User: The target is a thermonuclease family protein from Mesorhizobium, possibly a single domain of it: MRVFPGAALLLAAALQLAFTPGAGAADVTVVDGDSMIYDGRQVEIWGIIAPSRSETCTTLQNEKWDCGERAFSQLSAAASDPTFACEDKEPGFVVCHAGGLDVGLLLVKEGLVRARQGYKDVEARAREAGIGLWQ
The starting binder is a nanobody: EVQLVESGGGLVQAGGSLRLSCAASGFTSSIKRTYWYRQAPGKEREWVAAITSDGSTAYADSVKGRFTISRDNSKNTVYLQMNSLKPEDTAVYYCNVVANPDIFEKNTYWGQGTQVTVSS
How does it sit?

Reply: Every structure and binding outcome here is computed, not measured. Numbering runs sequentially along each chain, not by an antibody scheme.

The binder's CDR1 faces an acidic patch, where its R33 forms salt bridges with target D32, D34 and E44, and its K32 with target D34. Binder Y35 rests on target I37 and Q42, and binder Y37 and N96 hydrogen-bond to that glutamine. CDR2 meets target V31, R53 and S54, while CDR3 reaches target I49, F93, R116 and Q117.

User: Each round makes a replacement in the parent, the best binder so far. What does Y35E do?

Reply: It is expected to hurt badly. The CDR1 tyrosine lies against target I37 and Q42, whereas glutamate leaves no reliable pose. A charge is probably a poor substitute for a ring on this partly hydrophobic surface.

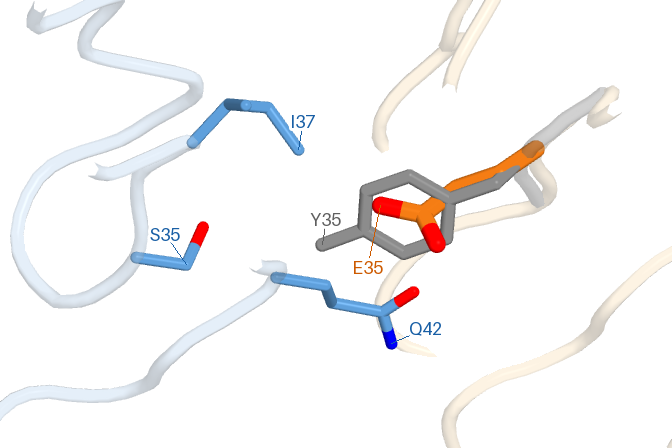
Y35E overlaid on the parent's pose near target S35, I37 and Q42, with the old side chain gray, the new one orange and target residues blue. Here and below, any dashes link polar atoms that lie close in one sampled model; the text follows the consensus of the predictions, so the two can differ.

User: And I103M, in CDR3?

Reply: Predicted binding is about unchanged, so the parent stays. Isoleucine contacts target I49 and R116, with a backbone hydrogen bond to the latter, while methionine only grazes target F93. Those contacts seem dispensable in this pose.

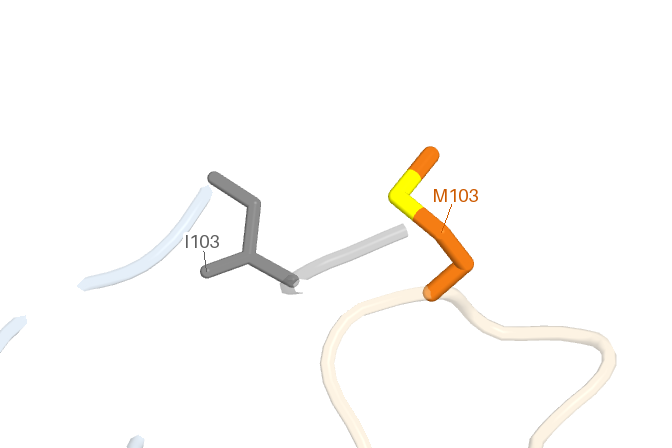
I103M with the old binder overlaid on the new pose, and no target residue near enough to draw.

User: What about R33N?

Reply: This replacement is predicted to strengthen binding, and it is carried forward. Asparagine gives up the salt bridges to target D32, D34 and E44 but keeps a hydrogen bond to target S35. Binder K32 now reaches target S35 and E44 and escapes the like charge of target R116. The shorter residue may leave its neighbor better access to the acidic patch.

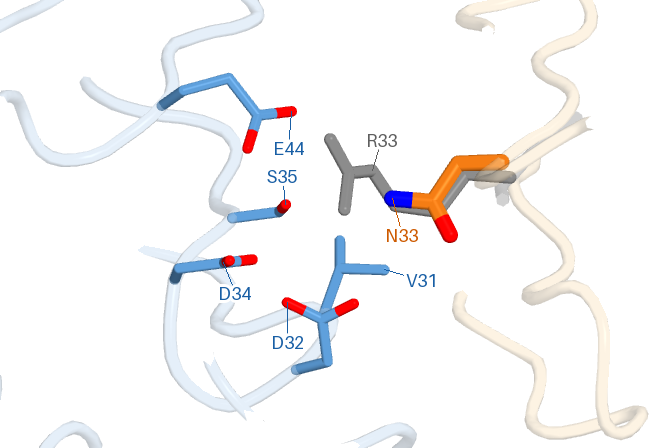
R33N beside target V31, D32, D34, S35 and E44.

User: How does Y35W fare?

Reply: The variant is predicted to bind far more weakly. Tyrosine's fit against target I37 and Q42 gives way to an uncertain placement of the binder. Being aromatic is apparently not enough, and tryptophan may be too bulky.

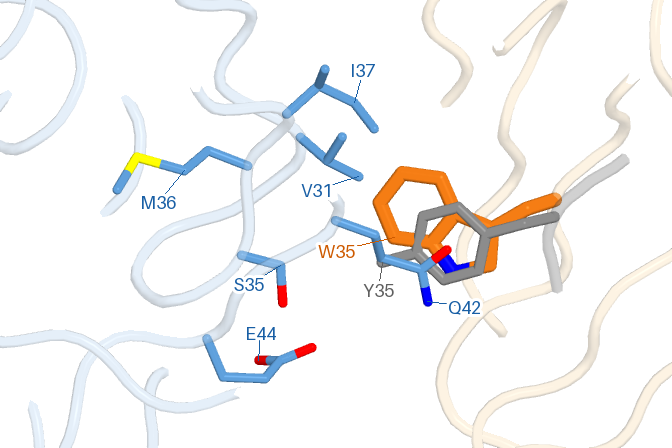
Y35W among target V31, S35, I37, Q42 and E44.

User: What happens with N96D?

Reply: Binding is predicted to weaken sharply. The CDR3 asparagine hydrogen-bonds to target Q42, and with aspartate no dependable pose emerges. The shapes are similar, so the likely cause is the added charge or the loss of a hydrogen-bond donor.

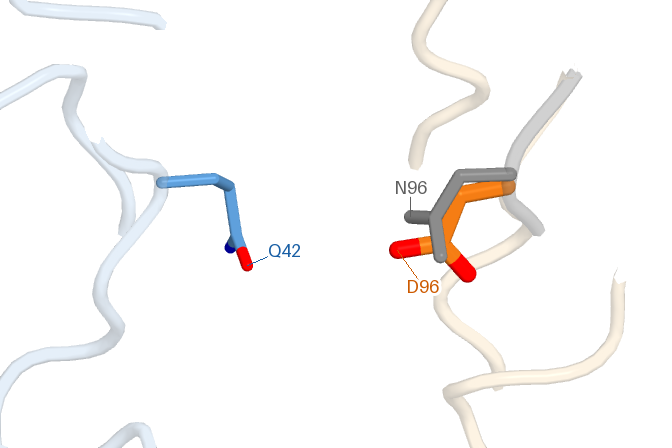
N96D beside target Q42.

User: And N100Q?

Reply: It is expected to hurt. Asparagine only brushes target R116, while the longer glutamine hydrogen-bonds to the backbone of target A50 and S52. The binder shifts, its K32 trades target S35 and E44 for D32, A50 and S52, and its A50 leaves target V31. The new bonds apparently do not repay the rearrangement.

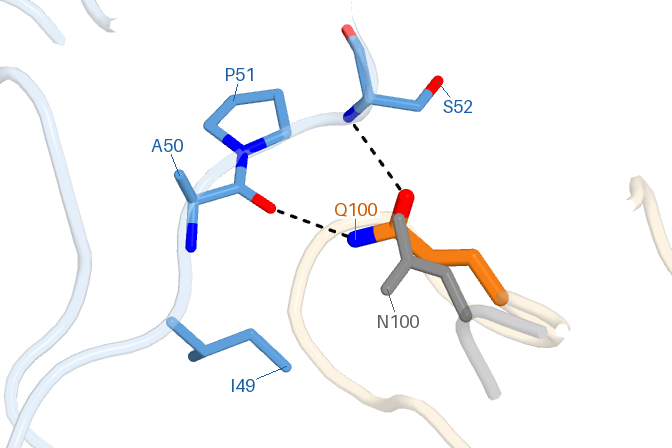
N100Q near target A50, P51 and S52, with the old binder overlaid on the new pose.

User: What does Y35T do?

Reply: Threonine is predicted to weaken binding greatly and yields no trustworthy pose. It retains a hydroxyl, but is probably too short to cover target I37 and Q42 as tyrosine does.

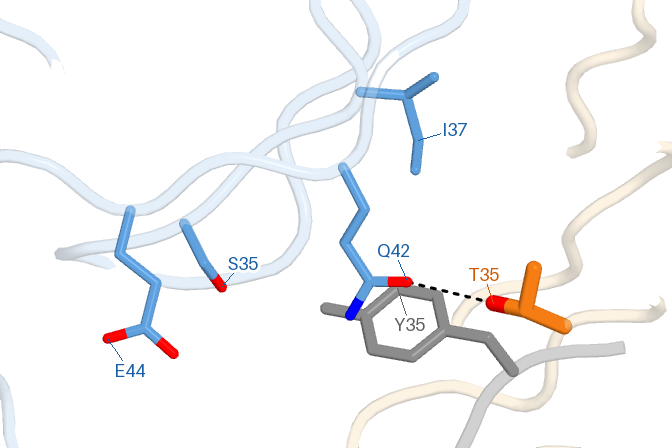
Y35T near target S35, I37, Q42 and E44.

User: What about A58L, in CDR2?

Reply: On this parent, it is expected to hurt considerably. Alanine hardly reaches target T29, while leucine lies against both T29 and V31. However, the pose moves, binder A50 leaves target V31, and binder D54 loses its backbone hydrogen bonds to target R53 and S54. This arrangement may lack room for leucine.

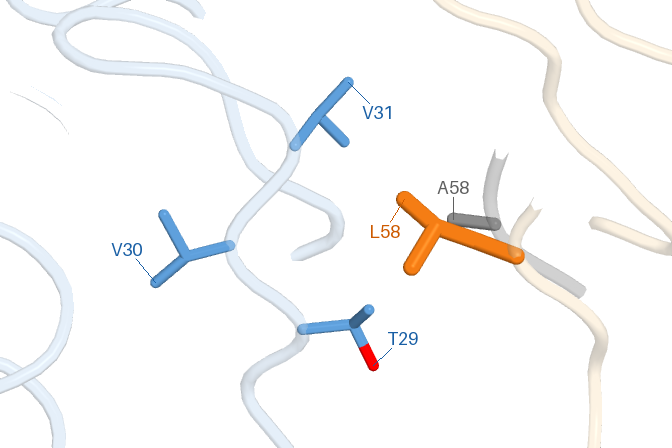
A58L beside target T29, V30 and V31.

User: And Y35S?

Reply: Much weaker binding is predicted, with no convincing pose. Serine offers little to replace the ring against target I37 and Q42. Together, the replacements here suggest a close fit to tyrosine's size and shape.

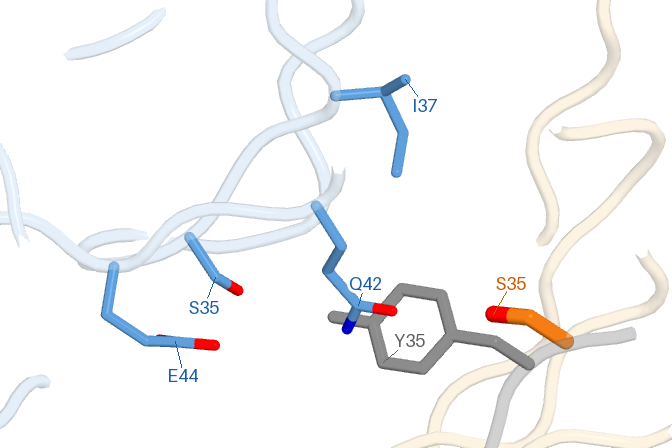
Y35S near target S35, I37, Q42 and E44.

User: How does K32R fare?

Reply: The variant is predicted to bind more tightly and becomes the parent, retaining N33. Lysine pairs with target D34 and E44 and hydrogen-bonds to S35. Arginine instead bridges target D32 and D34, bonds to the backbone of A50 and rests on S52, probably because its broad guanidinium group can serve several partners.

The binder resettles, with its N33 bonding to target D32 and its Y35 reaching target V31. Binder A50 and D54 lose the same contacts as with A58L, so those losses alone cannot explain that round.

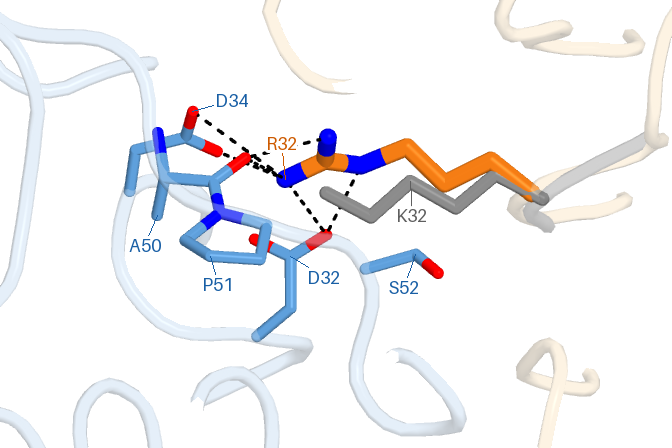
K32R near target D32, D34, A50 and S52, with the old binder overlaid on the new pose.

User: What happens with D54S?

Reply: It is predicted to weaken binding. The CDR2 aspartate touches target R53 and S54 and forms a salt bridge with R53, while serine merely rests against R53. That bridge seems to outweigh any repulsion from nearby target E69.

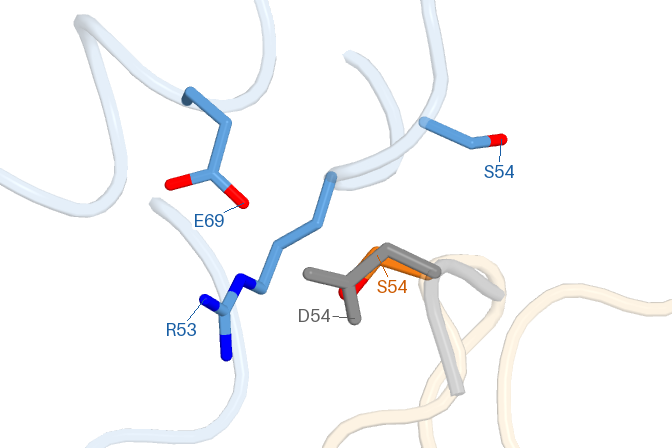
D54S beside target R53, S54 and E69.

User: And K106L?

Reply: This one is expected to hurt severely. In the current parent, the CDR3 lysine forms salt bridges with target D34 and E44, hydrogen-bonds to S35 and touches I49. Leucine lies against target E44 and F93 but cannot complement the acids. The pose also changes, and binder R32 loses its bridge to target D32.

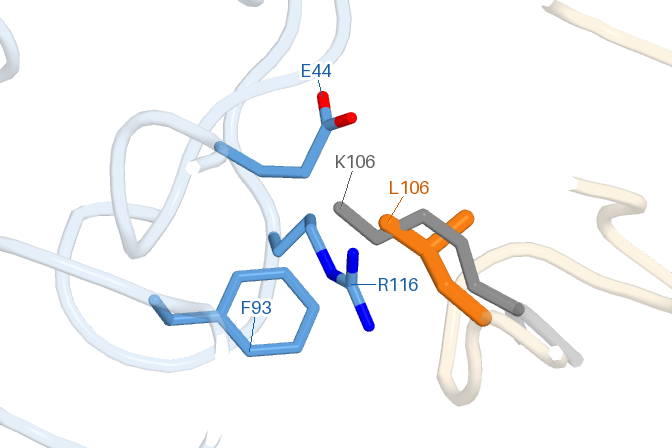
K106L near target E44, F93 and R116, with the old binder overlaid on the new pose.

User: What about I103F?

Reply: The variant is predicted to bind more weakly. Isoleucine now sits on target P51 and E55, whereas phenylalanine contacts target R114. Neighboring binder F104 loses target A50, P51 and L133, suggesting that the added ring disturbs the loop's fit.

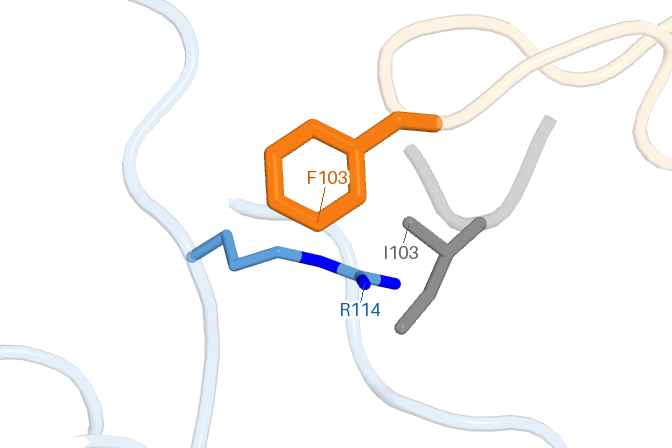
I103F near target R114, with the old binder overlaid on the new pose.

User: What does T52W do?

Reply: A large weakening of binding is predicted. The CDR2 threonine nestles against target V31 and R53, and tryptophan gives no credible pose. The space is probably too small for it.

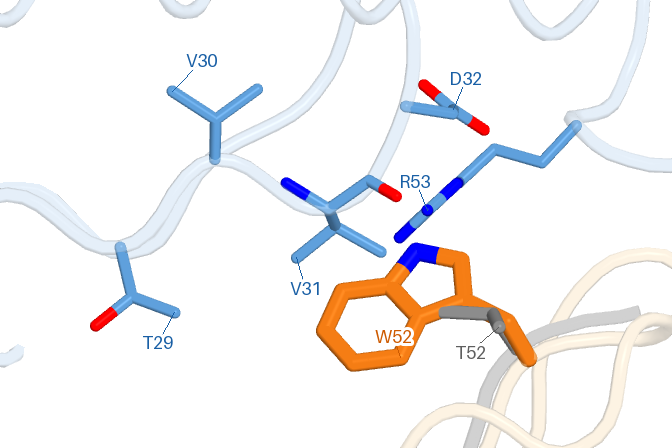
T52W overlaid on the parent's pose near target T29, V31, D32 and R53.

User: And D54E?

Reply: It is expected to hurt a great deal. Glutamate keeps the salt bridge to target R53 and remains near E69, but loses contact with target S54. Binder T52 leaves target R53, and binder S53 loses its hydrogen bonds to the backbone of target R53 and S54. The extra length probably pushes CDR2 out of position.

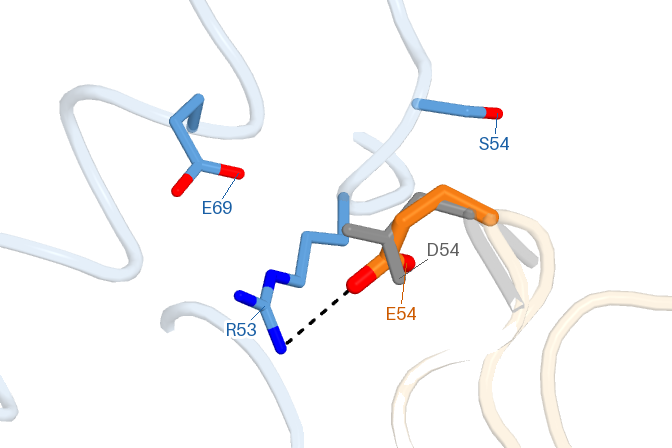
D54E beside target R53, S54 and E69.

User: How does A58L fare on the current parent?

Reply: Here it is predicted to strengthen binding, and it is kept. Leucine again replaces a faint touch on target T29 with packing against T29 and V31. This time the pose holds, and binder K106 is no longer close to the like charge of target R116. The two parents differ only by K32R, which apparently positions the binder to accommodate leucine.

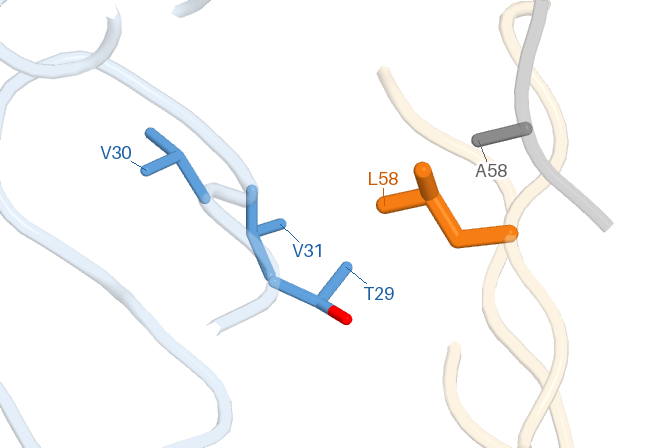
A58L beside target T29, V30 and V31.

User: What about N33F?

Reply: Phenylalanine is predicted to weaken binding drastically, leaving the pose unresolved. Asparagine hydrogen-bonds to target D32, which a nonpolar ring cannot do, and the added bulk may crowd the acidic patch.

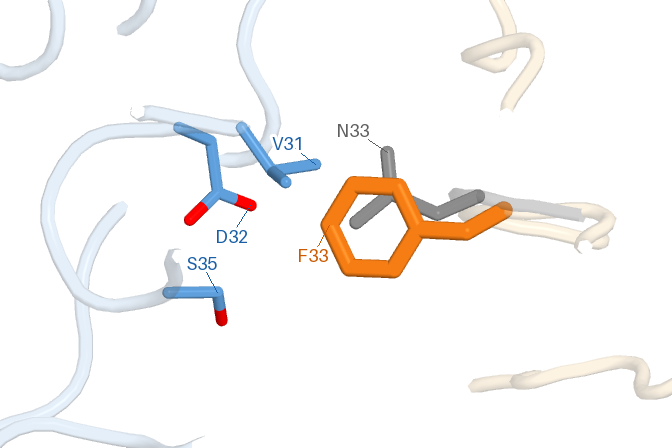
N33F beside target V31, D32 and S35.

User: Which design comes out best, and what does this target want?

Reply: The best carries K32R, R33N and A58L: EVQLVESGGGLVQAGGSLRLSCAASGFTSSIRNTYWYRQAPGKEREWVAAITSDGSTLYADSVKGRFTISRDNSKNTVYLQMNSLKPEDTAVYYCNVVANPDIFEKNTYWGQGTQVTVSS

It is predicted to bind far more tightly than the start, with a confidently modelled interface.

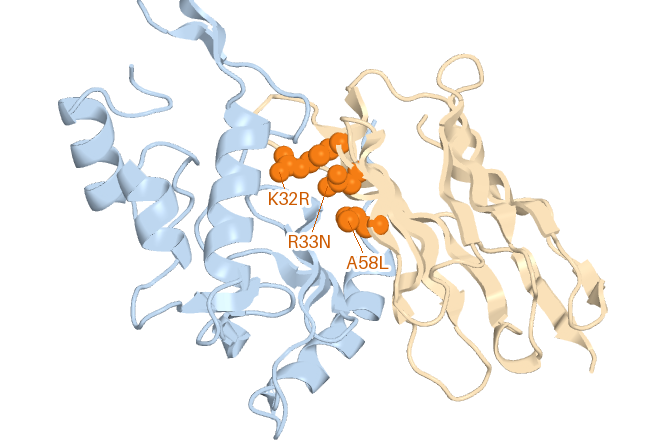
The final complex, with the target pale blue, the binder pale orange and side chains that differ from the start as orange spheres.

At the target's acidic patch of D32, D34 and E44, the predictions favor arginine at binder position 32 and lysine at 106, with a compact, polar asparagine at 33. Against target V31, I37 and Q42, they favor tyrosine at binder position 35, supported by a neutral N96. Target R53 and S54 suit a short acid at binder position 54, beside a small T52. Binder I103 and F104 supply hydrophobic packing around target P51, and leucine at 58 suits target T29 and V31, though only in the pose seen with R32.

The predictions argue against bulky rings at binder positions 33, 52 and 103, replacing Y35, adding charge at 96, removing it at 54 or 106, and lengthening D54 or N100. They favor an added contact when the surrounding interface can accommodate it.